# Fitting a minibinder to a Rab-GAP TBC domain

A tyrosine at the end of a helix marks one edge of a broad hydrophobic surface on the target, the Rab-GAP TBC domain of human Rab GTPase-activating protein 1. A helical minibinder lies across this surface and approaches the tyrosine from several sides.

Target: GVPEALRGEVWQLLAGCHNNDHLVEKYRILITKESPQDSAITRDINRTFPAHDYFKDTGGDGQDSLYKICKAYSVYDEEIGYCQGQSFLAAVLLLHMPEEQAFSVLVKIMFDYGLRELFKQNFEDLHCKFYQLERLMQEYIPDLYNHFLDISLEAHMYASQWFLTLFTAKFPLYMVFHIIDLLLCEG

Starting binder: NDEFSPAEIAFFFYAALEMLFGEDRVKRIRDGKDDSVAGKMARELLKELAEMAKGNKKLYDFIQPKQ

Here is the predicted structure of the unmutated complex.
Amino acid sequence: GVPEALRGEVWQLLAGCHNNDHLVEKYRILITKESPQDSAITRDINRTFPAHDYFKDTGGDGQDSLYKICKAYSVYDEEIGYCQGQSFLAAVLLLHMPEEQAFSVLVKIMFDYGLRELFKQNFEDLHCKFYQLERLMQEYIPDLYNHFLDISLEAHMYASQWFLTLFTAKFPLYMVFHIIDLLLCEG
Amino acid sequence: NDEFSPAEIAFFFYAALEMLFGEDRVKRIRDGKDDSVAGKMARELLKELAEMAKGNKKLYDFIQPKQ
Repeated sequence: GVPEALRGEVWQLLAGCHNNDHLVEKYRILITKESPQDSAITRDINRTFPAHDYFKDTGGDGQDSLYKICKAYSVYDEEIGYCQGQSFLAAVLLLHMPEEQAFSVLVKIMFDYGLRELFKQNFEDLHCKFYQLERLMQEYIPDLYNHFLDISLEAHMYASQWFLTLFTAKFPLYMVFHIIDLLLCEG
Repeated sequence: NDEFSPAEIAFFFYAALEMLFGEDRVKRIRDGKDDSVAGKMARELLKELAEMAKGNKKLYDFIQPKQ
């Protein structure tokens, strides 16, 4: 896997963002604009990795940077805007690179690696993935599968945010880092 | 219940790999037949997921890379 000390630099290179002056210049403009989703962003910032030293302080540098990245993205991508959970992916990037570069890589992940299309076309693609997920659960973790049946819990009720956020919202961070390694390597 | 067991986490992460690479490619990765950088990285991750799944023999055998 990618060495942790180099992960930020490697992710920027793989995404094509190393020294990307275009997105950095655009970011500097975008953070001066207001987002119609400011309230949703502000609420999510307080819930994003609240035990992590970098993000735990309300109004701290980490939360401020995270807010700016999410705001800039919501203005940059008017079609998708801010969706609940985007702050988790932004936070993972921010843990490995400066604010402006984190925004640039976020844009690349959304636009060039297919994540945006999942948000836009999520019924067809996600329904197929949810069906496959449930079939595999029945075969390999049947006790959990049967429990979910007993309480009428379907995959779309619990897994949609997981797939759309590349699992940043619910899974241990080190595993999320591996997902991002793989996504960016695959190109 | 809000917490998943290690085996359940391994299962969901394996499902994520299938989302990312597709079912056929994940099989090739498990079999050691994907020499790409991403394929090699994913194969090492599968070893870690298999260890998490040890308490579930069927899942362990399914996830564990060959060789």

All structures and outcomes here are computed rather than measured, and real binding may differ. Each mutant is built on and compared with the template, the best design so far. The binder has 67 residues, so higher numbers always belong to the target; low-numbered target residues are identified as such.

## E8→F

If E8→F is made, predicted binding is poorer. Glutamate and phenylalanine both rest against I141 and L144 from the binder's first helix, so the ring finds no new partner. Elsewhere, binder K58 loses its salt bridge to E139, which may contribute.

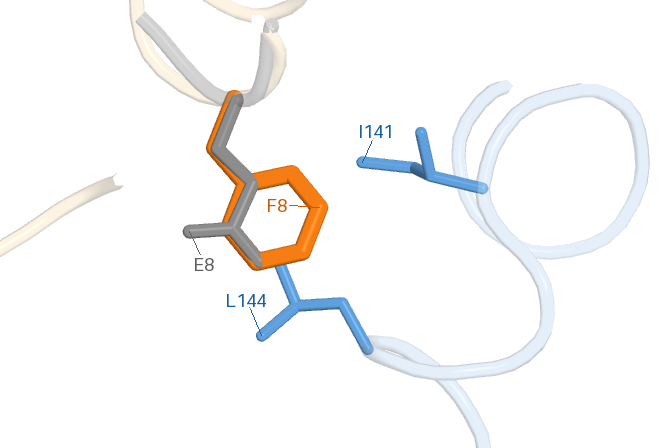
E8→F beside I141 and L144, with the old side chain gray, the new one orange and target residues blue. These views use one predicted model apiece and draw its polar contacts as dashes; the text goes by what most predictions agree on, which may be fewer bonds.

## E8→Y and A38→Y

Introduced into the template, E8→Y and A38→Y produce a loss in predicted binding. Y8 keeps the glutamate's neighbors. In the third helix, Y38 reaches beyond C185 to L182 and hydrogen-bonds to E186. The previous mutant casts suspicion on the ring at position 8, but this pair cannot separate the effects.

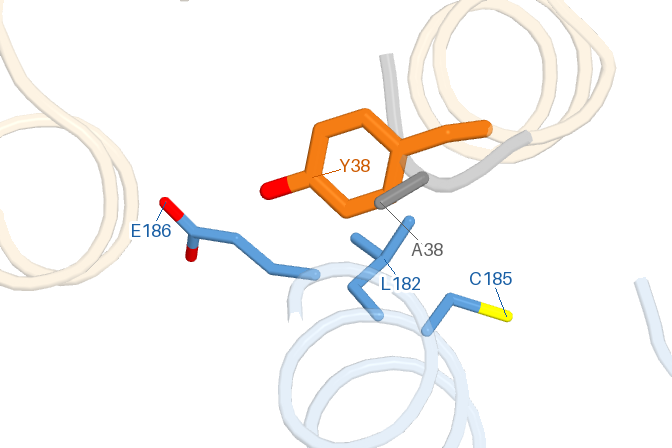
A38→Y with target L182, C185 and E186.

## M19→L

Carrying M19→L, the binder is expected to bind much like the template. Leucine retains methionine's contacts from the first helix to K129 and F163, apparently an even exchange of nonpolar side chains.

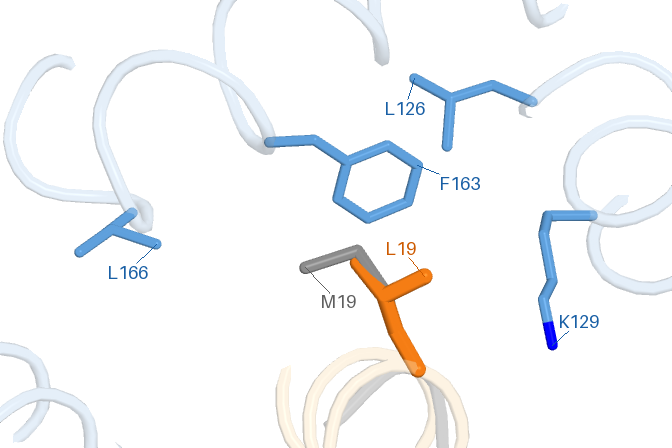
M19→L among target L126, K129, F163 and L166.

## L45→Y and F62→Y

In predicted binding, L45→Y with F62→Y leaves the binder on par with the template. Y45, in the third helix, keeps H178, adds target G1 and L182, and hydrogen-bonds to D181. Y62, in the fourth, stays against the landmark tyrosine, Y140. The new hydrogen bond may merely replace bonds to water.

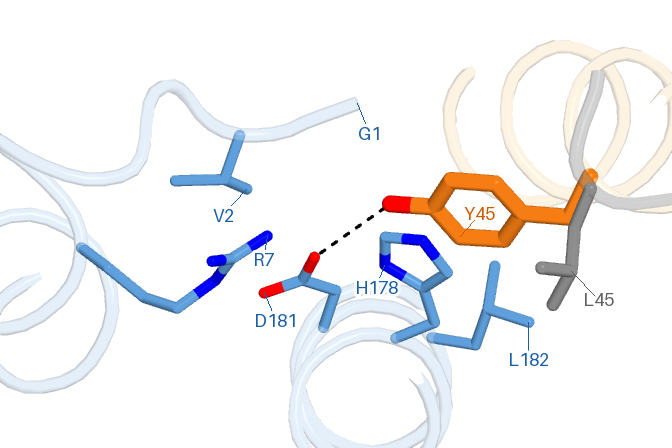
L45→Y near target G1, H178, D181 and L182.

## M19→N and F62→I

If M19→N and F62→I are made, binding is predicted to be comparable. N19 gives up F163 but hydrogen-bonds to K129 and Q132, perhaps balancing lost packing with polar contacts. I62 still meets Y140 without an aromatic ring.

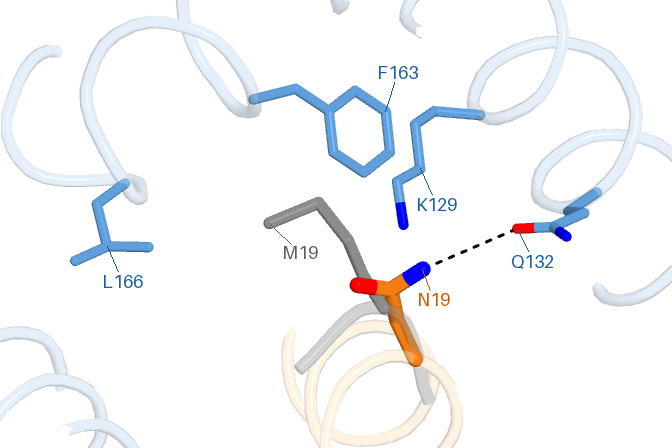
M19→N with target K129, Q132, F163 and L166.

## F4→L and F12→E

Introducing F4→L and F12→E produces a slight loss in modelled binding. In the opening loop, L4 loses W162 and only grazes L144. In the first helix, E12 keeps W162 and F171 but relinquishes L133, M137 and L144. A carboxylate suits this hydrophobic patch poorly, although its new salt bridge to K170 may soften the cost.

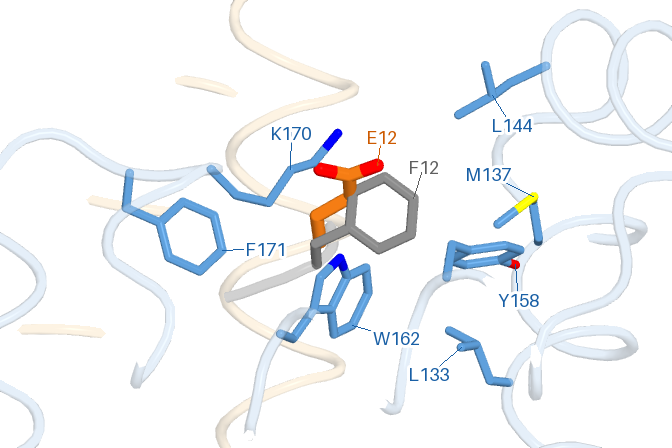
F12→E amid target L133, M137, L144, W162, K170 and F171.

## R25→K and M52→V

With R25→K and M52→V, the binder is predicted to be about as strong as the template. Lysine preserves the second helix's salt bridge to E186. The shorter V52 largely withdraws from M175, suggesting that this third-helix contact contributes little.

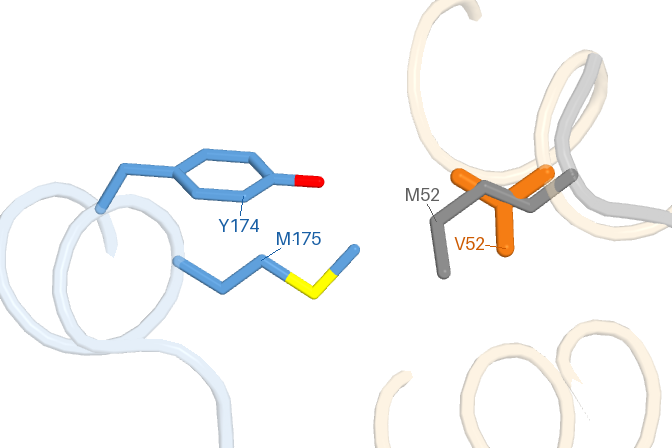
M52→V beside target Y174 and M175.

## A38→Y

In computed binding, A38→Y alone puts the binder level with the template. Tyrosine again adds L182 and E186 to alanine's contact with C185, this time without the hydrogen bond. Its neutrality points to E8→Y as the likelier liability in the earlier pair.

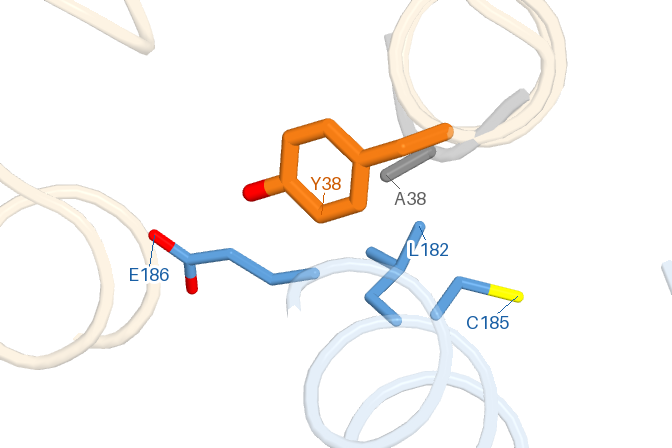
A38→Y against target L182, C185 and E186.

## F11→R and F12→L

If F11→R and F12→L are made, binding is expected to be far poorer. In the template, these neighboring rings together cover L133, L136, M137, Y140, I141, L144, W162 and F171. The mutant cannot be placed reliably, so its contacts are unknown. Putting a charge into this nonpolar patch while shrinking the adjacent side chain plausibly disrupts the core of the interface.

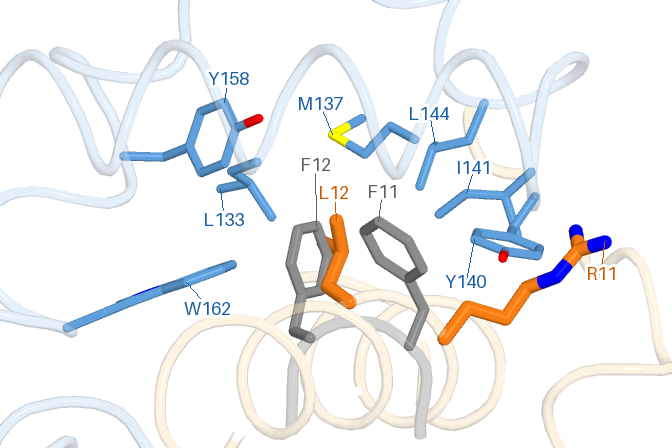
F11→R and F12→L with target residues including L133, M137, Y140 and W162.

## A16→M and M41→V

Placed in the template, A16→M and M41→V produce no net change in predicted binding. M16 extends from the first helix past F167 to F163 and L166. In the third helix, V41 keeps L182 but loses D181 and C185. The changes may cancel, or both may matter little.

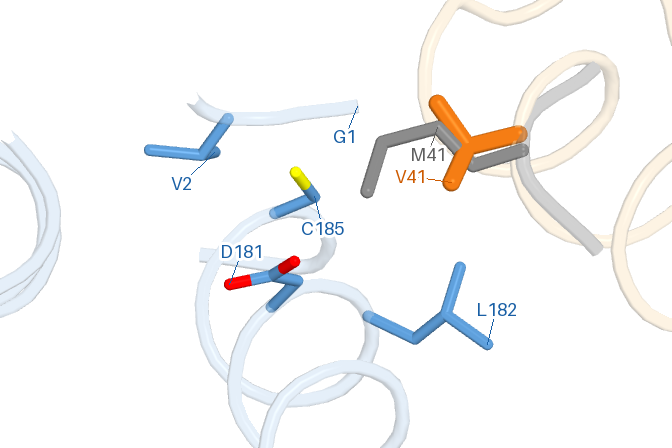
M41→V near target G1, V2, D181, L182 and C185.

## E48→F

Carrying E48→F, the binder is much the same in predicted strength. The ring settles against Y174, which the third-helix glutamate only brushes. Extra nonpolar contact here seems to offer little.

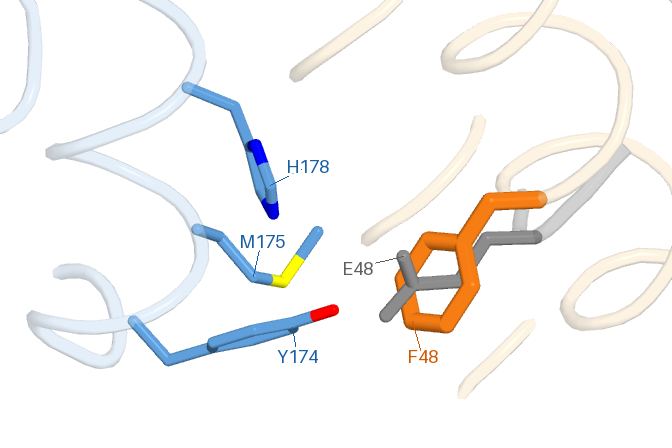
E48→F with target Y174, M175 and H178.

## N56→I

In modelled affinity, N56→I leaves the binder on par with the template. This loop position trades a hydrogen bond to the Y140 backbone for packing against I141, apparently of similar worth. The starting design remains the template.

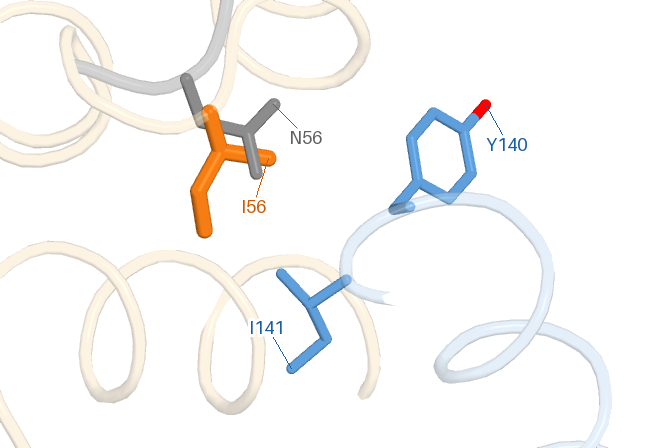
N56→I beside target Y140 and I141.

## F62→L

If F62→L is made, predicted binding is better, and this mutant becomes the template. Both side chains lie against Y140, so the local contact does not explain the gain. Farther away, binder L20 picks up F167 and I179, and binder F21 exchanges E186 for L183. The first helix may sit more snugly, although binder M41 loses contacts.

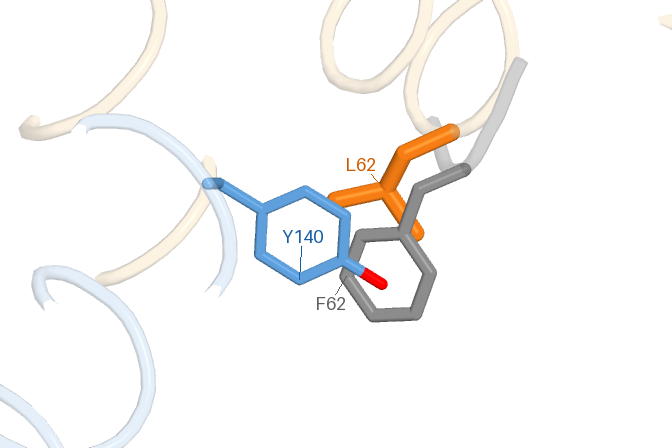
F62→L next to target Y140.

## Y60→K

Introduced into the new template, Y60→K produces no net change in expected binding and is not retained. Neither side chain at this fourth-helix position engages the target consistently, which fits the result.

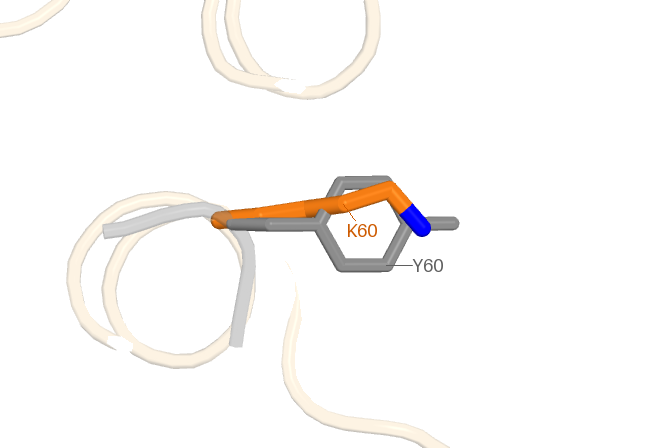
Y60→K, with no target residue near enough to be shown.

## R25→H and L62→W

Carrying R25→H and L62→W, the binder is predicted to be stronger, and both mutations enter the template. H25 still touches E186, but lacks arginine's salt bridge and its contacts with L182, including a backbone hydrogen bond. W62 spans L136 as well as Y140. The broad indole is an appealing explanation, but neither mutation is tested alone.

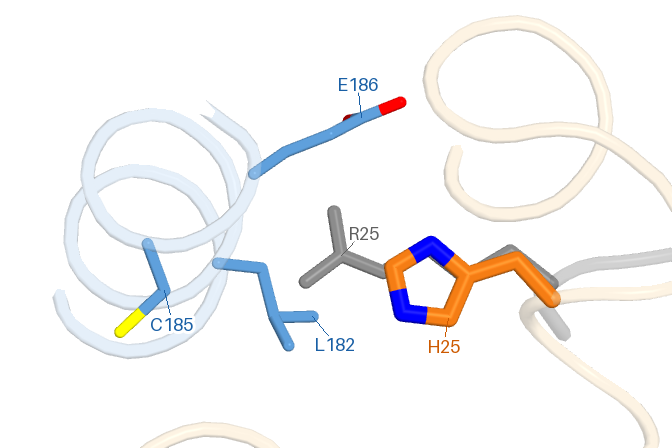
R25→H with target L182, C185 and E186.

## I9→Q and E18→I

In predicted binding, I9→Q with E18→I makes the binder superior to the template, and both first-helix mutations are kept. I9 rests on F171 and M175, whereas Q9 only skims F171. Position 18 has no persistent target partner before or after. Binder W62 gains a hydrogen bond to Y140, but contacts at the mutated positions do not account for the improvement.

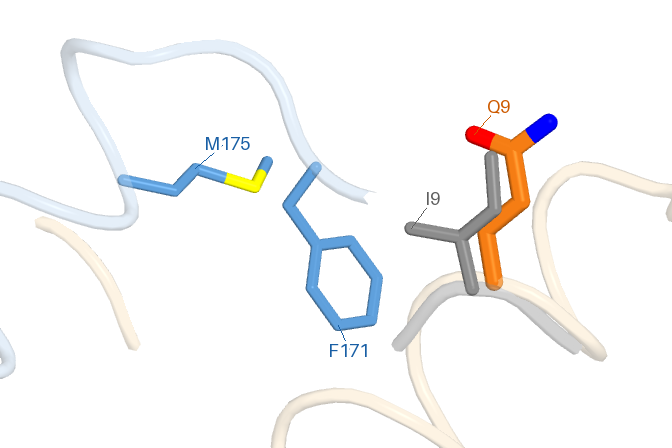
I9→Q beside target F171 and M175.

## A38→T and W62→L

If A38→T and W62→L are made, binding is predicted to be far poorer, and the template stands. A38 nestles against D181, L182 and C185, while T38 meets only E186. L62 loses L136 and the hydrogen bond to Y140, and binder F11, F12 and F13 each shed contact. Threonine's branching near the backbone may displace the third helix; size alone is an unlikely cause, since tyrosine is tolerated in the starting design. Removal of the indole may also contribute.

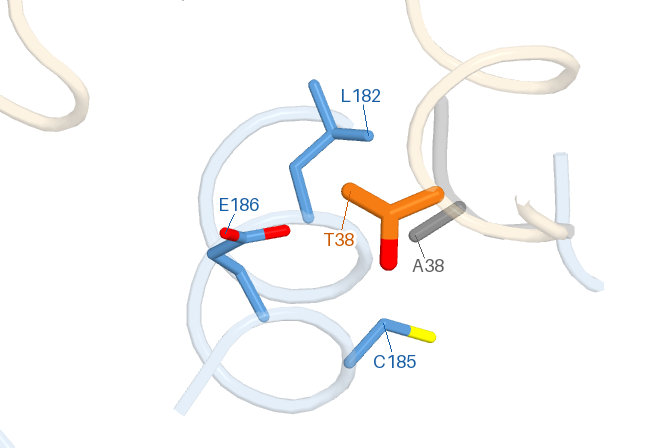
A38→T near target L182, C185 and E186, with the old binder superimposed on the new pose.

## The resulting design

The best design is the template formed by I9→Q and E18→I, which also carries R25→H and, by way of leucine, F62→W. Its predicted binding is far better than that of the starting binder, and its interface is modelled with confidence.

Final binder: NDEFSPAEQAFFFYAALIMLFGEDHVKRIRDGKDDSVAGKMARELLKELAEMAKGNKKLYDWIQPKQ

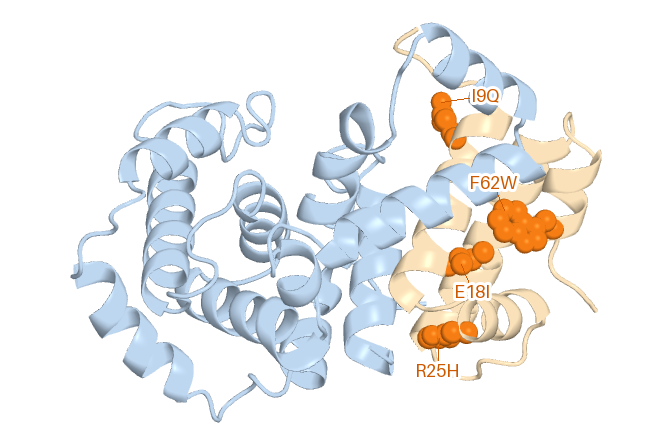
The final complex, with the target pale blue, the binder pale orange and side chains that differ from the start as orange spheres.

## What the target asks of a binder

The predictions favor a hydrophobic first helix. Binder F11 and F12 cover the patch around L133, M137 and W162, while binder F13, L20 and F21 continue toward I179 and L183. The third helix lies along H178 to C185, with alanine sufficient at position 38.

Around Y140, the favored arrangement combines tryptophan at binder position 62, a hydrogen bond from binder N56 and a salt bridge from binder K58 to E139, although isoleucine is tolerated at 56. Histidine at 25 is favored together with that tryptophan, and glutamine at 9 together with isoleucine at 18. Position 19 accepts polar or nonpolar side chains, and rings at 45 or 48 bring no evident benefit.

The predictions disfavor aromatic residues at position 8, replacing F12 along with F4 or especially F11, and pairing threonine at 38 with loss of the tryptophan. Across these mutants, added contacts alone are a poor guide to predicted gains.